Engineer: This site mixes acidic and basic side chains with tyrosines and a methionine, mostly on loops and helices. How does an antibody satisfy those charges while covering the greasy surface between them?

The target is a DUF2591 domain-containing protein: MKTSELTGAALDWAVAKCEGYTGLHKIAGRMPHEPQLGIYPPRKEYGVMDLSELSYSTDWAQGGPIIEREGIELLCENIGVRWVAIPQKGPEWRGSTPLIAAMRCYVASKLGDEVEIPTELGGQA

The starting Fv, with heavy (HC) and light (LC) chains each numbered sequentially, is: VH: EVQLVESGGGLIQPGGSLRLSCVVSGFDLDLDLISWIRQAPGKGLEWVSVIIGRSIIYYADSVKGRFTISRDSSQNTLYLQMNSLRAEDTAVYYCARYAKDEDAWGQGTLVTVSS VL: DIQMTQSPSPLSASVGDRVTITCQASQDIGDWLNWYQQKPGKAPKLLIHDATTLAAGVPSRFSGSGSGTDFTFTISSLQPEDIATYYCQQSFRWPFTFGGGTKVEIK

Analyst: Every structure and outcome here is computed and would need experimental confirmation. In the starting model, binder carboxylates pair with target R43 and K44, while HC side chains cover target Y46 and M49.

Engineer: What is the net effect of HC L31S with HC K100D?

Analyst: A predicted loss in binding. L31 hydrogen-bonded through its backbone to target R43, and K100 lay against target E45, also making a backbone hydrogen bond. The variant has no reliable pose. Aspartate might repel E45, but the mutations' effects cannot be separated.

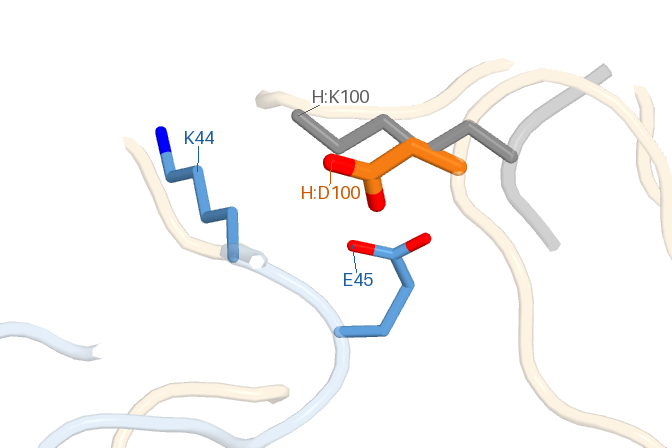
HC K100D near target K44 and E45, with the old side chain gray, the new one orange and target residues blue. Each close-up shows one of several predicted models, with close polar atoms joined by dashes; a bond that most other predictions lack is treated as absent in the text.

Engineer: Does HC L31Y with HC S55G weaken the hold?

Analyst: Yes, the predicted hold is reduced. S55 rested against target Q62, and L31 supplied that backbone bond to R43. No dependable placement emerges, so either the bulkier ring or the more flexible glycine could be responsible.

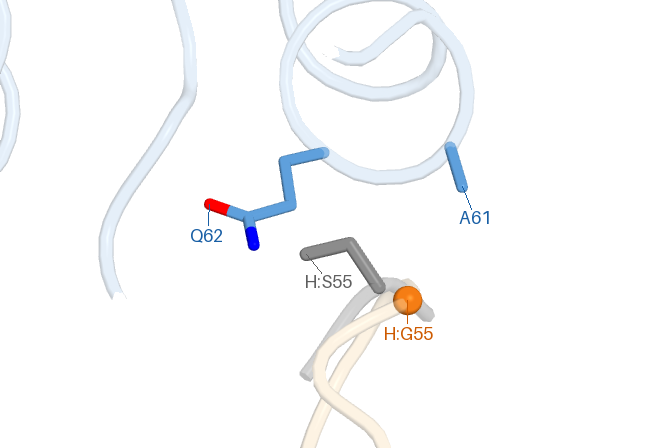
HC S55G beside target A61 and Q62.

Engineer: Is HC S55K alone good or bad for binding?

Analyst: Bad, by prediction. The small serine fitted beside target Q62, and with lysine the docking becomes uncertain. A long, charged side chain may be hard to accommodate there.

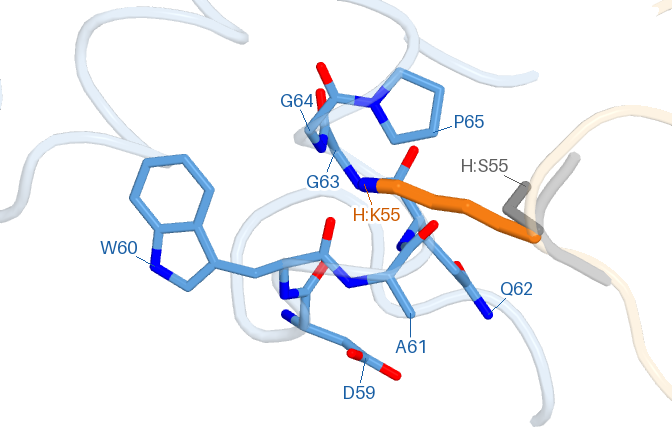
HC S55K overlaid on the earlier pose, near target D59, Q62 and P65.

Engineer: Which way does HC D32Y push binding?

Analyst: Downward, in the model. D32 formed a salt bridge with target R43, and the variant finds no convincing pose. Tyrosine lacks the negative charge, which plausibly explains the loss.

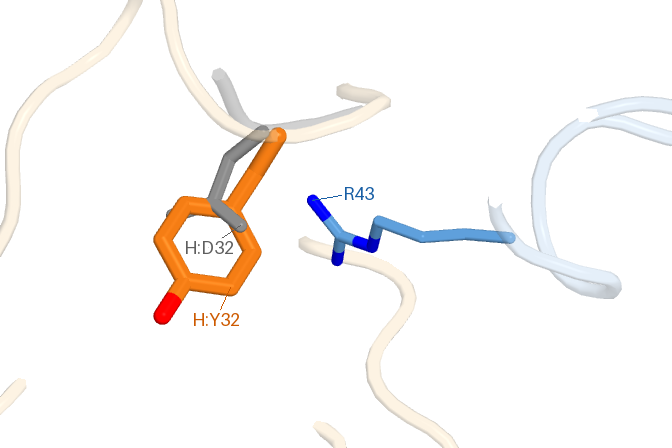
HC D32Y overlaid on the earlier pose, beside target R43.

Engineer: What is the net effect of HC K100L?

Analyst: A computed loss. The lysine's contacts with target E45 give way to an unsettled pose. Leucine can still make backbone bonds, so the side chain seems to matter. Neither replacement tried here retains a positive charge beside that glutamate.

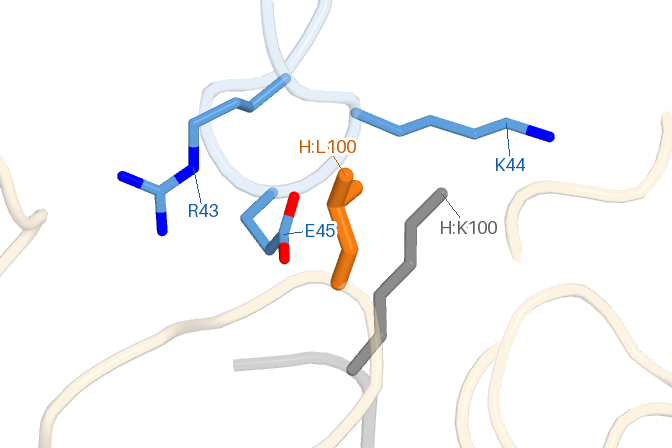
HC K100L overlaid on the earlier pose, near target R43, K44 and E45.

Engineer: Does HC R54V with HC Y58S loosen the grip?

Analyst: No, the predicted grip is about the same. Valine keeps the arginine's contact with target P65 but loses its salt bridge to target E68. Serine gives up the tyrosine's packing on target M49 and E53, along with its hydrogen bond to E53. Those contacts appear dispensable, unless the mutations offset each other. The starting design remains the incumbent.

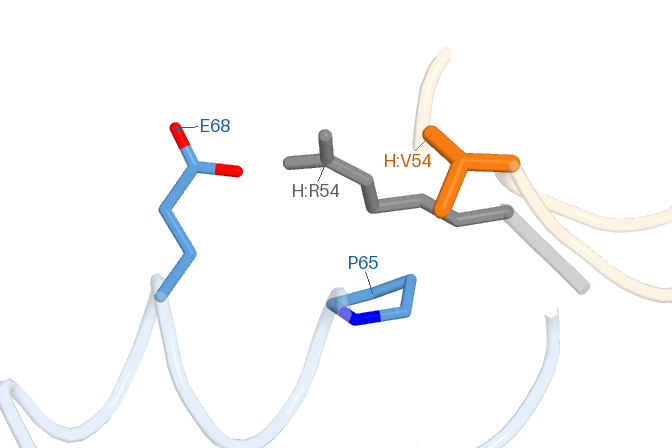
HC R54V near target P65 and E68.

Engineer: Good or bad: HC R54K with LC D50E?

Analyst: Neither, as modelled, so the pair is not kept. Lysine still touches target P65 without bridging to E68. Glutamate still lies against target K44, but the aspartate's salt bridge is gone. Keeping a charge does not guarantee the geometry for an ion pair.

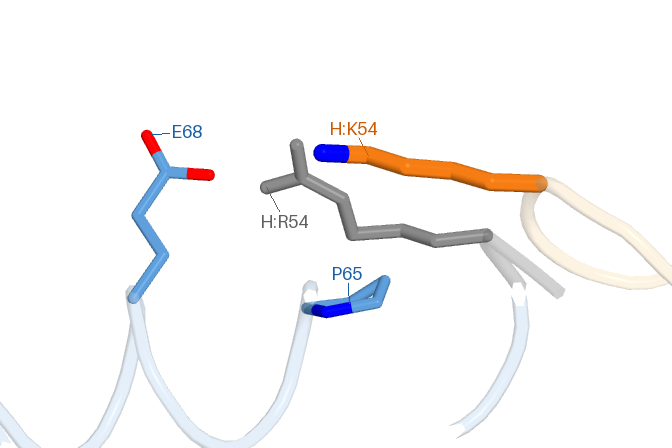
HC R54K near target P65 and E68.

Engineer: In which direction does LC D31W move binding?

Analyst: Down, the prediction says. D31 made a salt bridge with target K44, and the tryptophan variant cannot be placed with confidence. A bulky neutral ring is probably a poor substitute for the lysine's charge partner.

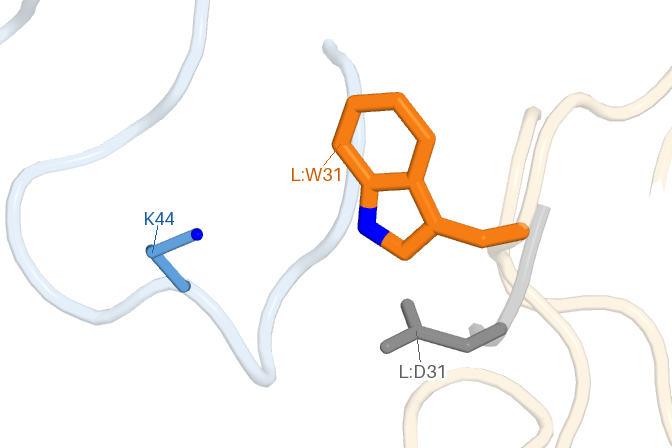
LC D31W beside target K44.

Engineer: What does LC D50A do overall?

Analyst: It lowers expected binding. The aspartate both touched and salt-bridged target K44, whereas alanine leaves no trustworthy pose. Glutamate was tolerated in the earlier pair without the bridge, so nearby negative charge, or enough side chain to reach K44, may be what counts.

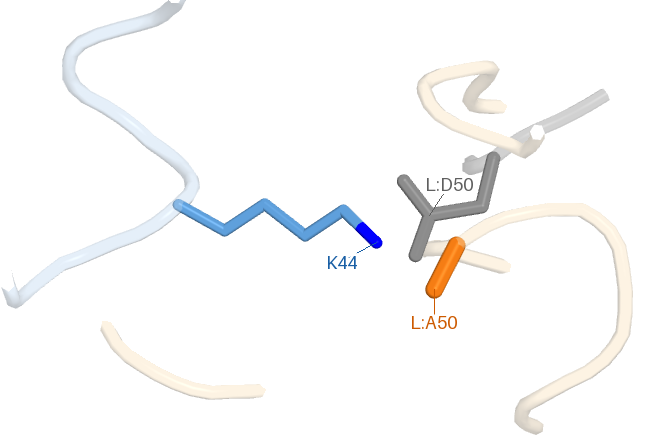
LC D50A beside target K44.

Engineer: Does HC I56N reduce the hold?

Analyst: Yes, the computed hold weakens. Isoleucine sat against target M49, and asparagine yields no well-defined complex. A polar amide is costly to strip of water and probably suits the methionine less well.

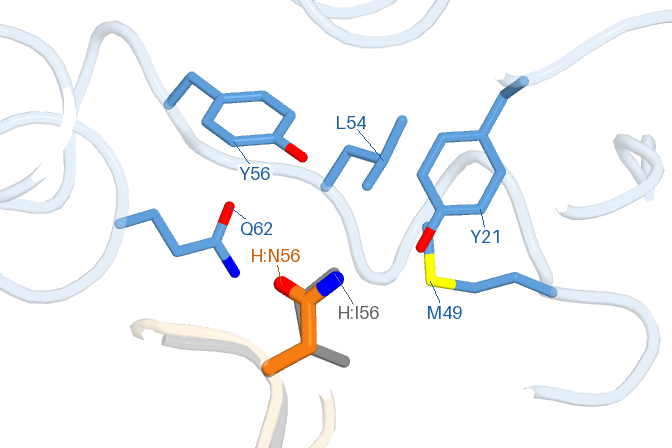
HC I56N overlaid on the earlier pose, near target Y21, M49 and L54.

Engineer: Is LC F96V good or bad?

Analyst: Bad for predicted binding. The ring lay on target G47, and with valine the pose is in doubt. Glycine leaves its backbone exposed for a flat ring to cover, and valine may be too short to reach it.

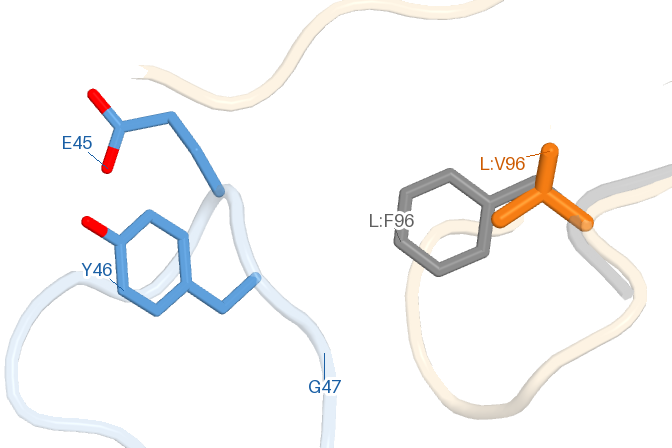
LC F96V overlaid on the earlier pose, near target E45, Y46 and G47.

Engineer: Where does HC G53I take binding?

Analyst: Sharply upward in the prediction, and this becomes the incumbent. Glycine made no lasting contact, while isoleucine packs against target Y46, probably filling unused space beside the ring. Nearby, HC S55 gains hydrogen bonds to target D59 and Q62, and HC I56 reaches target E53. The gain comes despite losing the HC R54 bridge to target E68 and the packing of HC K100 on target E45.

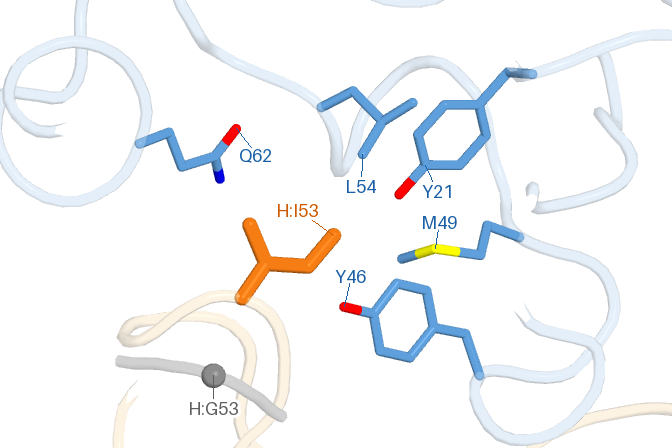
HC G53I near target Y46, M49 and L54, with the old binder overlaid on the new pose.

Engineer: On that background, what is the net effect of HC S55V with HC Y98N?

Analyst: A large predicted loss. Valine touches target Q62 and P65 but cannot make the hydroxyl's hydrogen bonds. Asparagine only grazes target E45, where the tyrosine ring had packed. HC I56 also leaves target E53, and the returning HC R54 bridge to E68 does not compensate. Either mutation could account for most of the damage.

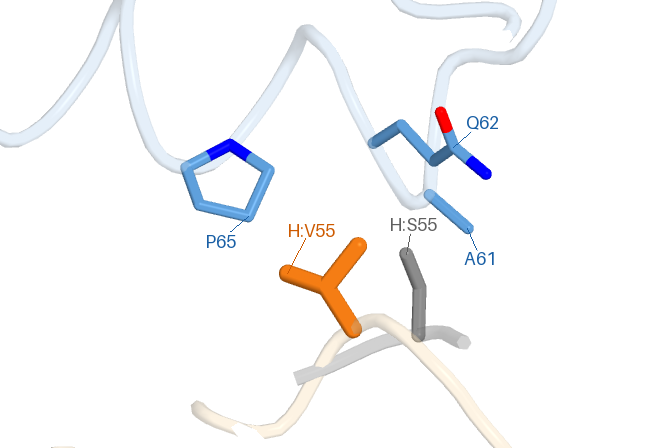
HC S55V near target A61, Q62 and P65, with the old binder overlaid on the new pose.

Engineer: Does LC W32Y with LC W94H weaken the hold?

Analyst: No, the modelled hold becomes firmer, and both mutations join the incumbent. W32 spanned target Y40, P41, K44, G47 and V48, while tyrosine packs only on K44. Histidine keeps the backbone bond to target R30 but loses the tryptophan's bond to the backbone of target Y46. Meanwhile, HC L31 gains a backbone bond to Y46, and HC K100 replaces HC L33 against target E45. Smaller rings may let the Fv seat differently, though the contacts do not clearly explain the gain.

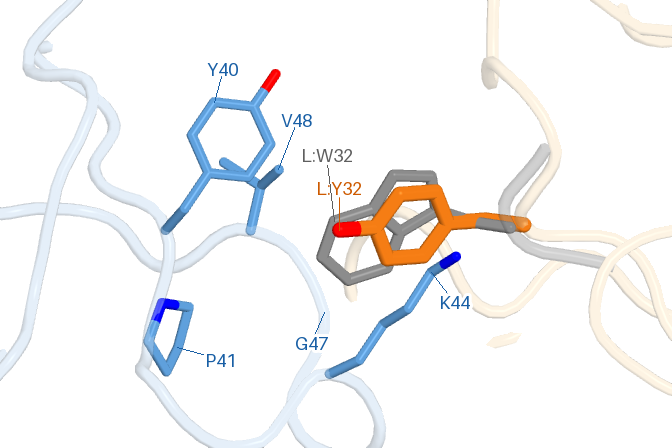
LC W32Y near target Y40, P41, K44, G47 and V48.

Engineer: Good or bad: HC I34V with HC R54F?

Analyst: Good, by prediction, and the pair is carried forward. Position 34 makes no sustained target contact with either residue. At 54, arginine lay on target A61 and P65, whereas phenylalanine meets target L54, Y56 and Q62. HC L33 regains target E45 and LC F92 picks up target Y40, although the HC S55 hydrogen bonds and the HC L31 bond to Y46 disappear. An aromatic ring against leucine and tyrosine is a plausible cause, but valine may contribute indirectly.

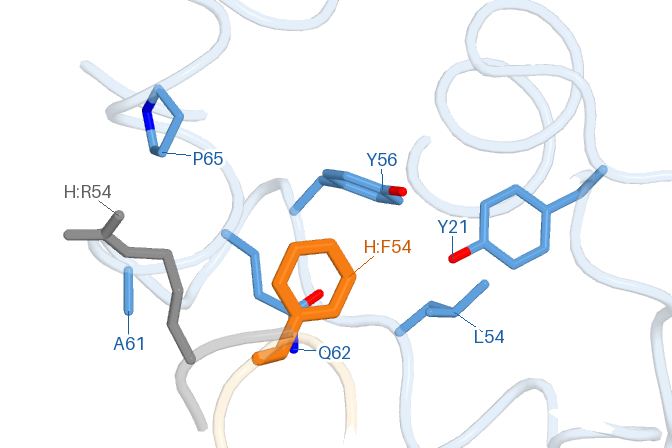
HC R54F near target L54, Y56, A61, Q62 and P65.

Engineer: Which way do HC D32E and LC R93P push binding?

Analyst: Downward, as computed, so the incumbent stays. The longer glutamate scarcely reaches target R43, losing the salt bridge. R93 packed on target I27 and R30, hydrogen-bonded to the backbone of target A28 and bridged to target D50. Proline merely brushes target V48. It removes a like-charge clash with R30, and LC Y32 gains V48, but LC H94 and HC Y58 both lose hold of R30. Either mutation could explain the decline.

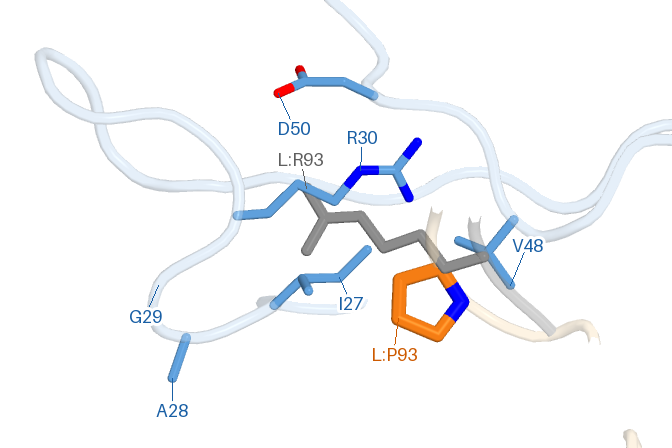
LC R93P near target I27, A28, R30, V48 and D50.

Engineer: Which design comes out best?

Analyst: The one carrying HC I34V, G53I and R54F with LC W32Y and W94H. Its interface is confidently modelled, and its predicted binding is far better than that of the start.

Its sequence is: VH: EVQLVESGGGLIQPGGSLRLSCVVSGFDLDLDLVSWIRQAPGKGLEWVSVIIIFSIIYYADSVKGRFTISRDSSQNTLYLQMNSLRAEDTAVYYCARYAKDEDAWGQGTLVTVSS VL: DIQMTQSPSPLSASVGDRVTITCQASQDIGDYLNWYQQKPGKAPKLLIHDATTLAAGVPSRFSGSGSGTDFTFTISSLQPEDIATYYCQQSFRHPFTFGGGTKVEIK

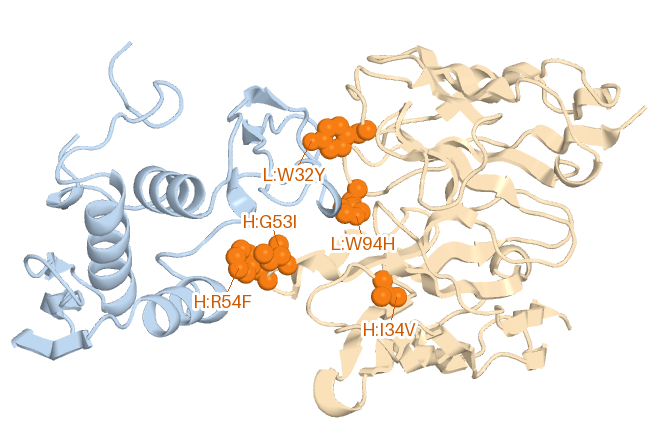
The final complex, with the target pale blue, the binder pale orange and side chains that differ from the start as orange spheres.

Engineer: What does this target want from a binder?

Analyst: The predictions favor hydrophobic coverage from HC CDR2. Isoleucines at HC 52 and 53 cover target Y46 and M49, and position 53 gives the clearest single gain. HC 56 prefers isoleucine to asparagine, and HC F54 appears to suit target L54 and Y56. On LC, F96 covers target G47, while F92 pairs backbones with target V48.

They also favor carboxylates facing the target's basic residues: HC D32 for R43, and LC D31 and D50 for K44. HC K100 and S55 are worth keeping, though neither has a steady contact in the final model. Evidence for keeping HC Y98 and LC R93, and for smaller rings at LC 32 and 94, comes only from paired mutations.

The models argue against neutralizing those aspartates, putting lysine at HC 55 or shrinking LC F96 to valine. The salt bridge to target E68 appears expendable, so a binder need not pair every charge on this site.